Side-chain substitutions in a nanobody designed against the ATP synthase delta subunit

The target was the mitochondrial ATP synthase F(1) complex subunit delta of Dictyostelium discoideum, modelled with this sequence: SDLLTFSLLSPHQTIYKDKKAQLVTLPGAKGIFGVAKNHVPRIAELKPGVIQINHENGDLEKFFISGGFAFVNPDASCYINTIEAVPIDQLDAEEVKNGLARYTQLYNDAQEENAKAVALIGLETYQQMAFACGVSA

The starting binder was a nanobody, numbered here sequentially rather than by an antibody scheme: EVQLVESGGGLVQPGGSLRLSCAASGRTDGIFVMGWFRQAPGQEREFVALINLNLDIPDYSDSAKGRFTISRDNAKNTVYLQMNSLKPEDTGVYFCAALSGSLLLKMYWGQGTQVTVSS

Predicted complex (target, then binder):
């Protein structure tokens, strides 16, 4: 078989479990990479960005994720654990704009270093979300 | 920080069984996944089994399915890996891992416990 098996998981939801796919493309911290059946073993940190799934039947599906880890094994399996995963077609452009504005203000207003670091994480996530769904920052 | 301490490794013959334990301590309130990885000499660390601590749903690698069972202690931050029908290719260092999302998504590792399957 030329298919990999993948799972997409979040803290409160199993989105896919042991699903067959032709290819899964991941937003690695060191660059975008694809996982197919014979990918070398890898533990990869994922940054906020888009997961693309080329399903067994050829359908394309995209999720925005807010970061995660991917575990790729030599047995043609890939396990993706993320904080949050949202189908791209379910992103609300108005809510993305509002979140971007909110986190920009929180970042600019933060006085304490830890609060500024937390605000920056939110800001960067919403910036990537806006990019993924075509909203101008 | 999170500290993970593994135990239960050892030498067994093919077909034998071992039970690994991993206890988590420290700032454990954000941990949502715990599980096991293994590393044979000269190879990359590979996924074996994970359990989602919120949903109580396990996931297994293909090599582990049907032979290994991951479980947890309801009262504590402890997970177990019951390994049955062990094969020489299961030999390696087994590491406990935890994913925490309390502030940033972070992966924590234990020191590892040796499992050797040999006649």
């Amino acid at each position: 078989s030329d298919l990999l098996t993948f799972s997409l998981l979040s803290p409160h939801q199993t989105i896919y479990k042991d699903k067959k796919a032709q290819l899964v493309t991941l937003p690695g911290a060191k660059g975008i990479f694809g996982v197919a059946k014979n990918h070398v073993p890898r533990i990869a940190e994922l940054k906020p960005g888009v997961i693309q799934i080329n399903h067994e039947n050829g359908d394309l599906e995209k999720f925005f994720i807010s970061g995660g880890f991917a575990f790729v094994n030599p047995d043609a399996s890939c396990y993706i654990n993320t904080i949050e995963a949202v189908p791209i077609d379910q992103l609300d452009a108005e809510e993305v704009k509002n979140g971007l504005a909110r986190y920009t203000q929180l970042y600019n207003d933060a006085q304490e270093e830890n609060a500024k670091a937390v605000a920056l994480i939110g800001l960067e996530t919403y910036q990537q979300m806006a990019f993924a769904c075509g909203v101008s920052a | 920080e999170v500290q993970l301490v593994e135990s239960g490794g050892g030498l067994v013959q093919p077909g034998g069984s071992l039970r690994l334990s991993c206890a988590a301590s420290g700032r454990t309130d954000g941990i949502f996944v715990m599980g096991w990885f293994r590393q044979a000499p000269g190879q990359e660390r590979e996924f074996v089994a994970l359990i989602n601590l919120n949903l109580d749903i396990p996931d297994y690698s293909d090599s582990a399915k049907g032979r290994f069972t991951i479980s947890r202690d309801n009262a504590k931050n402890t997970v177990y890996l019951q390994m049955n029908s062990l094969k020489p290719e299961d030999t390696g260092v087994y590491f406990c891992a935890a994913l925490s999302g309390s502030l940033l998504l972070k992966m924590y590792w234990g020191q590892g416990t040796q499992v050797t399957v040999s006649s």

All structures and binding effects described here were model predictions, and experiments might show something different.

The first variant carried F32W in CDR1, where the phenylalanine had rested against target P11. Its predicted binding was stronger than that of the starting design, and it became the running best. The tryptophan kept the contact with P11 and also reached target S10, N81 and I83. The larger indole ring probably helped by spanning two stretches of the target chain, where the phenyl ring had engaged only one.

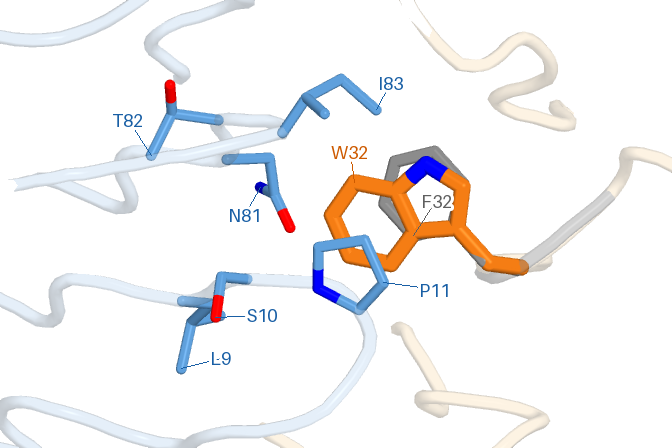
F32W among target L9, S10, P11, N81 and I83, with the old side chain in gray, the new one in orange and target residues in blue. Each close-up shows one of several predicted models, with close polar atoms joined by dashes; some don't hold up in repeat predictions, and the text doesn't count them.

N54L+S102V altered two loops. In CDR2, N54 had hydrogen bonded to the backbone of target P11 and lain against H12, while S102 in CDR3 had grazed target I83. Relative to the running best, predicted affinity was sharply lowered. The variant could not be placed reliably on the target, so its contacts were unknown. A leucine side chain cannot replace the asparagine's hydrogen bond, but either substitution could have been responsible.

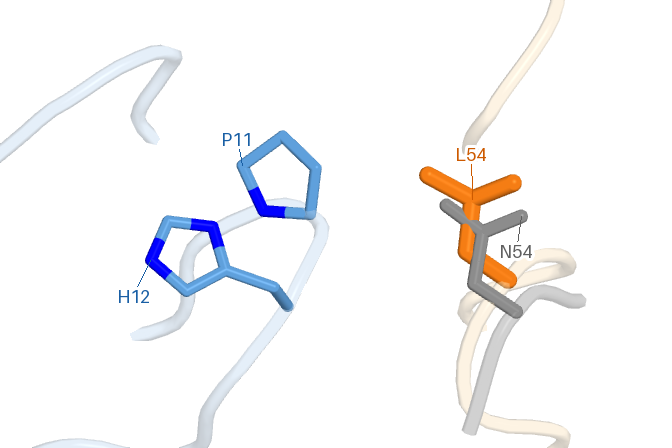
N54L shown with target P11 and H12.

G101S+M107L lay within CDR3, where G101 had made marginal contact with target I83 and M107 had packed against target F69 and F71. This variant was predicted to bind about as well as the running best and was not kept. L107 met the same two rings, and S101 brushed target P11 and I83. Binder D59 also no longer sat near the like charge of target D18, with no net benefit. The aromatic patch seemed to accept either hydrophobic side chain.

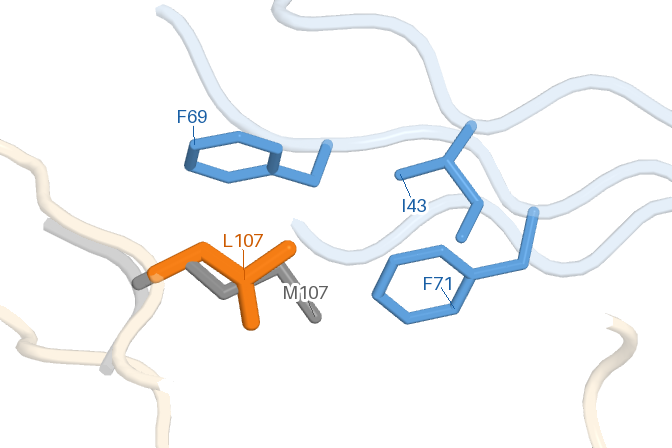
M107L beside target I43, F69 and F71.

V33L+L55N replaced a CDR1 valine that had scarcely reached target N81 and a CDR2 leucine that had covered target H12 and Q13. The computed effect on binding was detrimental. L33 now pressed against N81, but binder L99 lost its own contact there, and N55 only skimmed target P11. Position 33 therefore seemed to trade one contact for another, while the polar residue at 55 gave up packing that was probably useful.

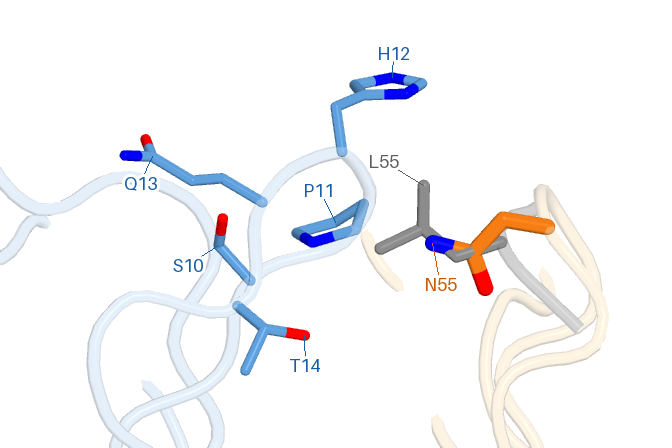
L55N alongside the target segment from S10 to T14.

N54P+L104F exchanged the asparagine bonded to the backbone of target P11, together with a CDR3 leucine that had leaned on I121 in a target helix. The prediction judged the pair detrimental. F104 still met I121, whereas P54 hardly touched P11. New contacts from binder E46 to target P74 and from binder L55 to target P11 did not compensate. Proline cannot donate a hydrogen bond and also constrains the loop, making it a plausible cause, although its effect was not isolated.

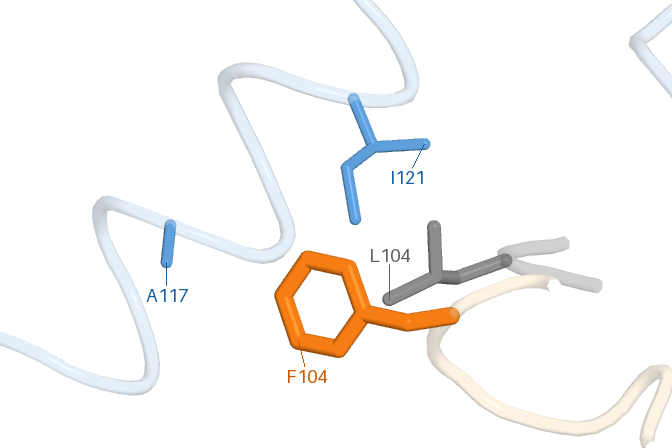
L104F near target A117 and I121.

N54V+L105F paired another replacement of that hydrogen-bonding asparagine with a change in CDR3, where L105 had sat against target G68, F69 and I83. Compared with the running best, the predicted outcome was a loss. V54 touched target P11 without the hydrogen bond, and F105 kept I83 but left G68 and F69 for target S66. Binder E46 and L55 gained the same contacts as in the preceding variant. Nonpolar contact may have been a poor substitute at 54, and the rigid ring may have fitted badly at 105.

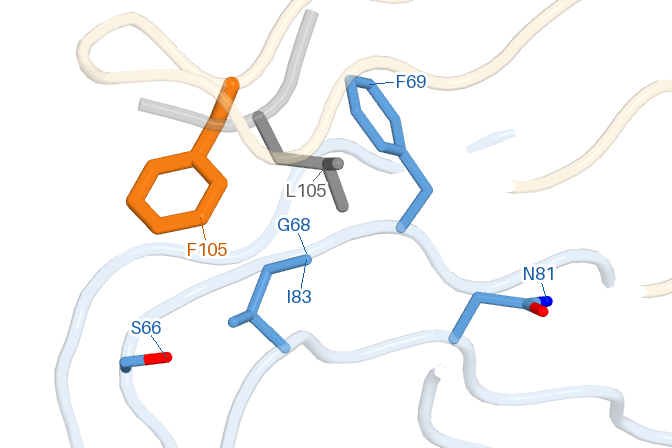
L105F among target S66, G68, F69, N81 and I83.

W32F+S102L reverted the tryptophan that spanned target S10, P11, N81 and I83, and enlarged the serine at the edge of I83. In this variant, modelled binding was far weaker than in the running best. F32 retained only P11 and I83, and L102 found no lasting contact. Because the loss was larger than the earlier gain from F32W, the leucine probably added a cost of its own, though the contacts did not show how.

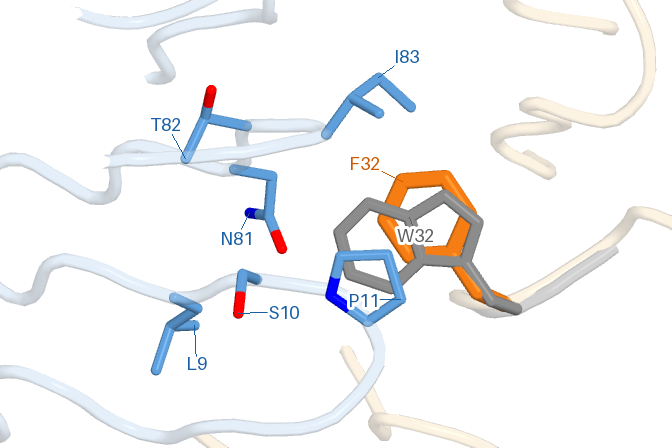
W32F with target L9 to P11 and N81 to I83.

L99Y+L103F introduced aromatic rings into CDR3, where L99 had contacted target F69 and N81, and L103 had met target I121. Predicted affinity fell far below that of the running best. Y99 kept only F69, F103 shifted to target V118, and binder L50 lost its contact with target F71. The added bulk may have disturbed the fit around the target's own rings, but the two substitutions could not be separated.

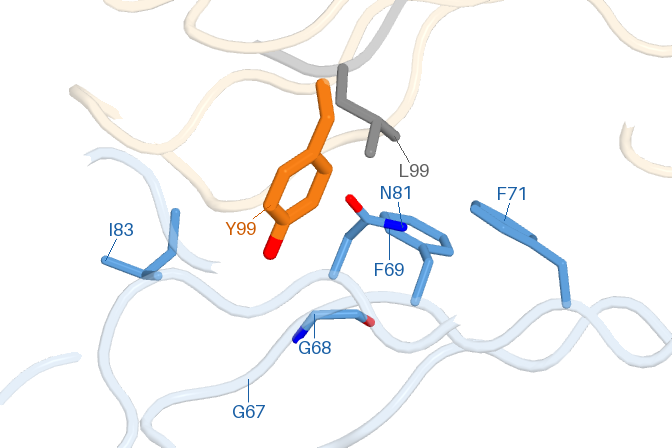
L99Y near target G68, F69, F71, N81 and I83.

W32M+N54W changed two residues that met target P11: the tryptophan that also reached S10, N81 and I83, and the asparagine that also touched H12. This variant was predicted to bind much worse. No dependable arrangement of the complex emerged, leaving no contacts to interpret. Removing both the broad ring and the asparagine's hydrogen bond may have left this target loop poorly held.

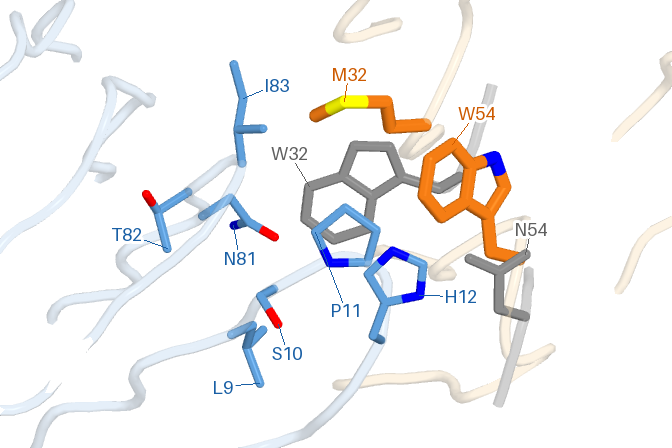
W32M+N54W with target L9 to H12 and N81 to I83.

G101S was next made alone, at the glycine that lightly touched target I83. Its effect on predicted binding was neutral, and the running best stood. The serine likewise only grazed I83, while binder L50 gained a contact with target L9 and binder L105 lost one with target F69. The result also suggested that M107L had been roughly neutral when the two were combined.

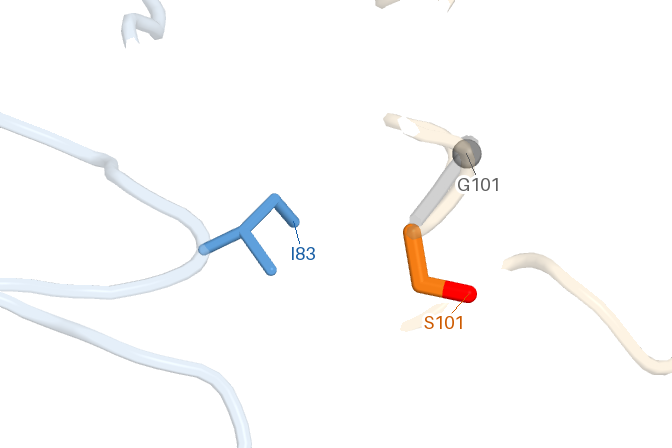
G101S next to target I83.

N52T+L55Y fell within CDR2, where N52 had hydrogen bonded to the backbone of target S10 and P11, and L55 had rested on target H12 and Q13. The computed verdict was strongly detrimental. The binding geometry was too uncertain for contacts to be assigned. Threonine may have been too short to reach the backbone groups, or tyrosine too large for the leucine's place.

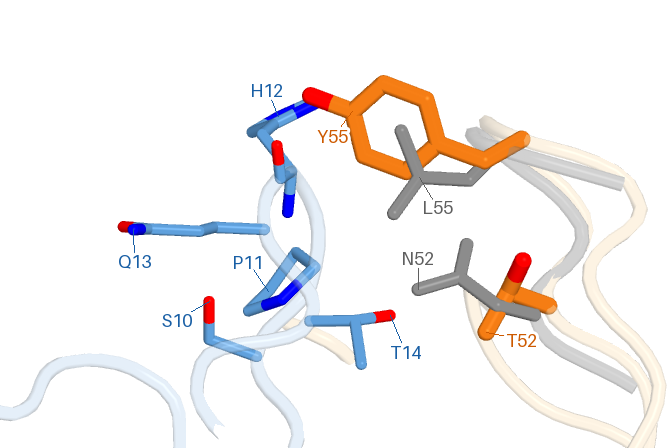
N52T+L55Y, superimposed on the earlier design's pose, beside target S10 to T14.

I57E+L105M replaced a CDR2 isoleucine that had barely reached target T14 and K17, and the leucine lying on target G68, F69 and I83. The predicted outcome was a gain, and both substitutions joined W32 in the running best. E57 hydrogen bonded to T14, M105 kept the leucine's partners while adding target N81 and T82, and binder L50 reached target L9. Flexible, unbranched methionine seemed to follow this surface better than phenylalanine had, and glutamate plausibly suited its polar surroundings. Neither could be credited alone.

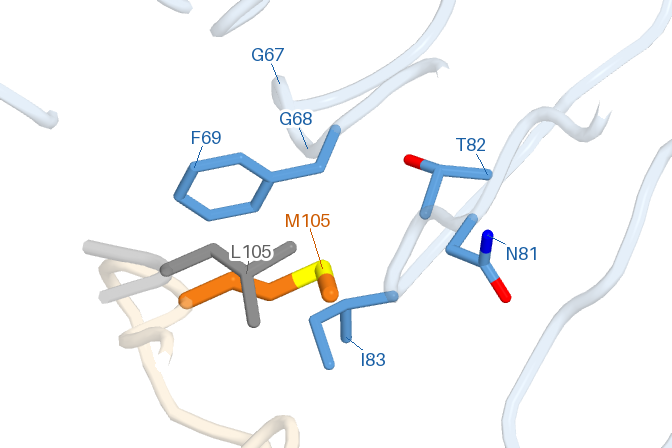
L105M among target G67 to F69 and N81 to I83.

S102G removed the small CDR3 side chain that brushed target I83. Predicted binding was weaker than in the new running best. Glycine made the same faint contact, so the contacts did not explain the loss. Serine may have supported the shape of the loop, with glycine too flexible and the earlier valine and leucine too bulky or nonpolar.

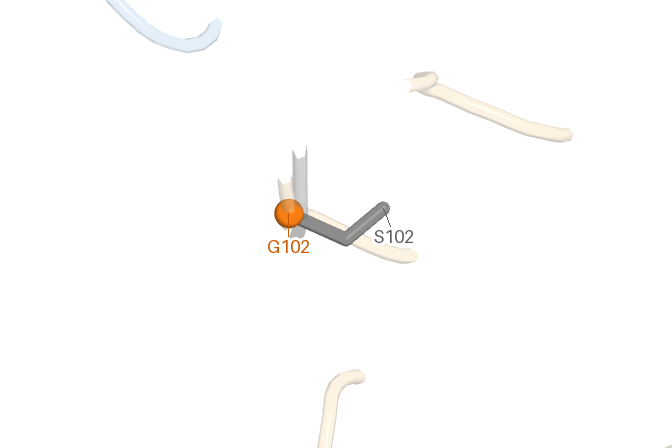
S102G, with no target residue near enough to be drawn.

E57R reversed the charge of the residue that hydrogen bonded to target T14. Relative to the running best, modelled affinity was lowered. Arginine still bonded to T14 and even packed against it, but binder L50 lost its contact with target L9. A positive charge was probably less welcome than a negative one near target K17, so keeping the hydrogen bond was not sufficient.

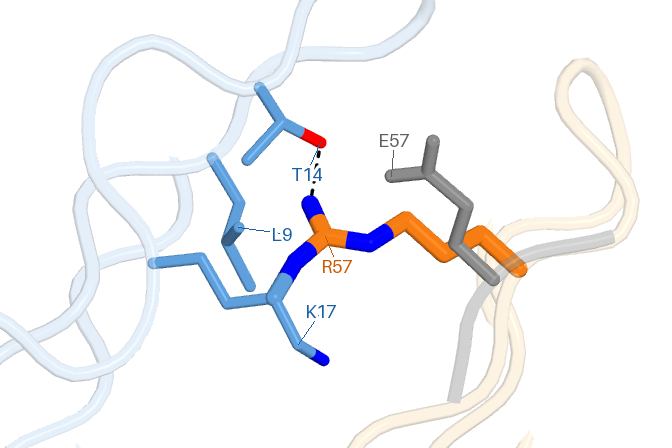
E57R near target L9, T14 and K17.

E57G instead removed the side chain that reached target T14. This variant was predicted to bind worse than the running best. Glycine had no persistent contact with the target, and binder L50 again parted from target L9. Together, the two single substitutions suggested that glutamate contributed through both its hydrogen bond and its charge, perhaps also helping to seat CDR2.

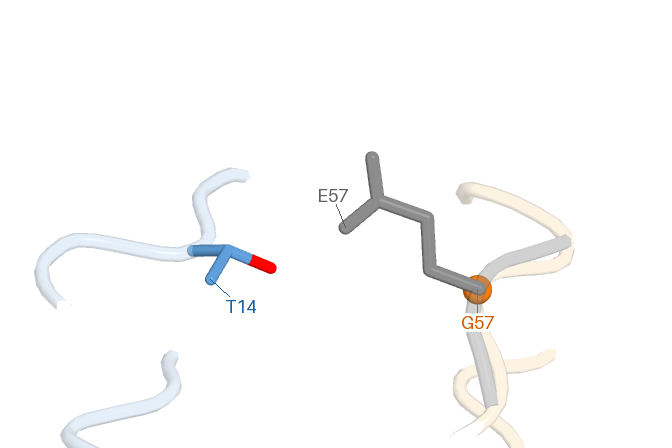
E57G beside target T14.

G101S+L104R revisited the glycine at the margin of target I83 and replaced the leucine on target I121. The predicted effect on binding was favorable, and both substitutions were carried forward. S101 still only grazed I83, and R104 kept the contact with I121. Elsewhere, binder L99 gained target F71, and binder L103 settled against target S66 and I83. Since G101S had been neutral in an earlier background, arginine was the likelier source, although a joint effect remained possible. Its aliphatic stem could cover I121 while its charge complemented nearby target E124, but no salt bridge was seen.

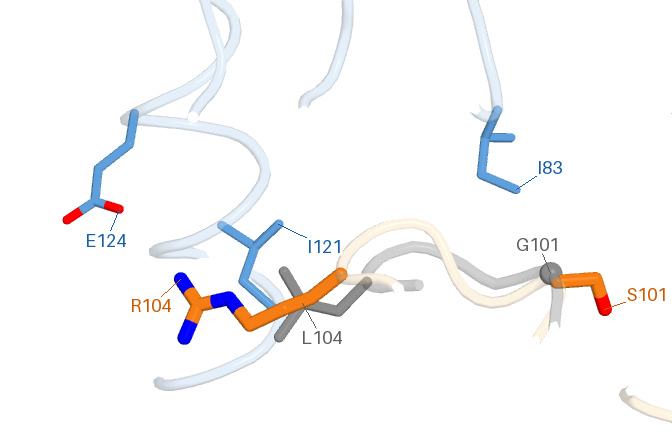
G101S+L104R with target I83, I121 and E124.

L55H changed only the CDR2 leucine that lay across target H12 and Q13. The prediction rated it detrimental, and it was discarded. Histidine made just glancing contact with target P11, H12 and Q13, and binder W32, N54 and L103 lost their packing on target I83, H12 and S66, respectively. A new salt bridge from binder E57 to target K17 and a backbone hydrogen bond between binder D62 and target D75 did not make up the difference. Like asparagine before it, the more polar residue seemed unable to reproduce leucine's fit.

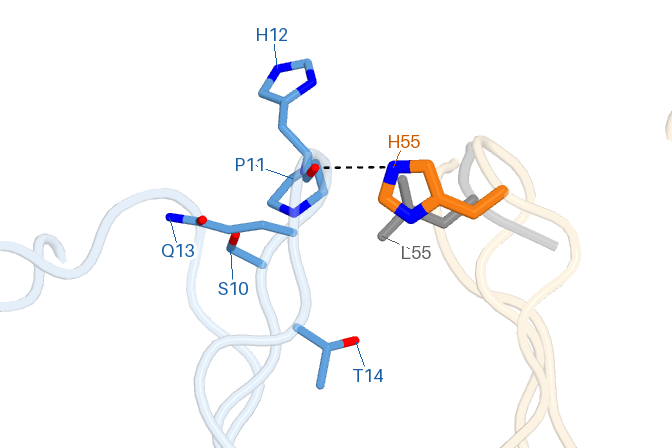
L55H alongside target S10, P11, H12, Q13 and T14.

The best design overall carried F32W+I57E+G101S+L104R+L105M and was predicted to bind far better than the starting nanobody. Its sequence was: EVQLVESGGGLVQPGGSLRLSCAASGRTDGIWVMGWFRQAPGQEREFVALINLNLDEPDYSDSAKGRFTISRDNAKNTVYLQMNSLKPEDTGVYFCAALSSSLRMKMYWGQGTQVTVSS

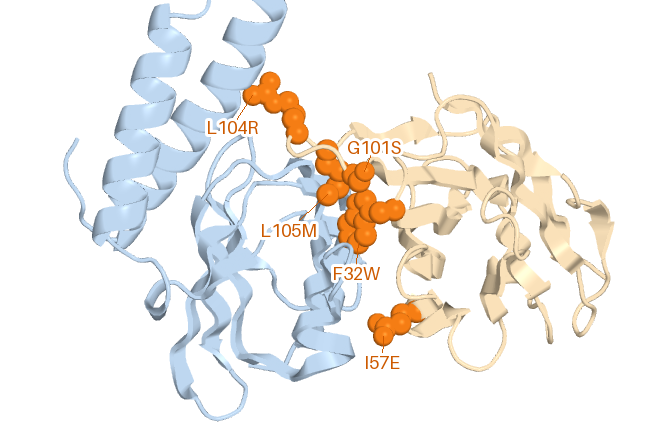
The whole final complex, with the target in pale blue, the binder in pale orange and the side chains that differ from the start as orange spheres.

In the confidently modelled final complex, binder L50, L99, M105 and M107 formed a hydrophobic cluster around target F69 and F71. Framework residues extended it, with F37 and W109 on target I43 and F47 on target F71 and Y79, while binder K65 formed a salt bridge with target D18. Those framework positions were never varied. Within CDR3, the predictions favored nonaromatic hydrophobic side chains: leucine at 99 and 103, methionine at 105, and either at 107. Every variant that added a ring to this loop fared worse, though each carried two substitutions.

Along the target segment from S10 to K17, the predictions favored a broad tryptophan at binder position 32, asparagines at 52 and 54 to hydrogen bond with the backbone, leucine at 55 and glutamate at 57. They also favored serine at 102 and probably arginine at 104 against the target helix, while position 101 tolerated glycine or serine. They argued directly against histidine at 55, arginine or glycine at 57, and glycine at 102. On the less direct evidence of paired substitutions, they also argued against larger hydrophobic residues at 102 and against giving up either backbone-bonding asparagine.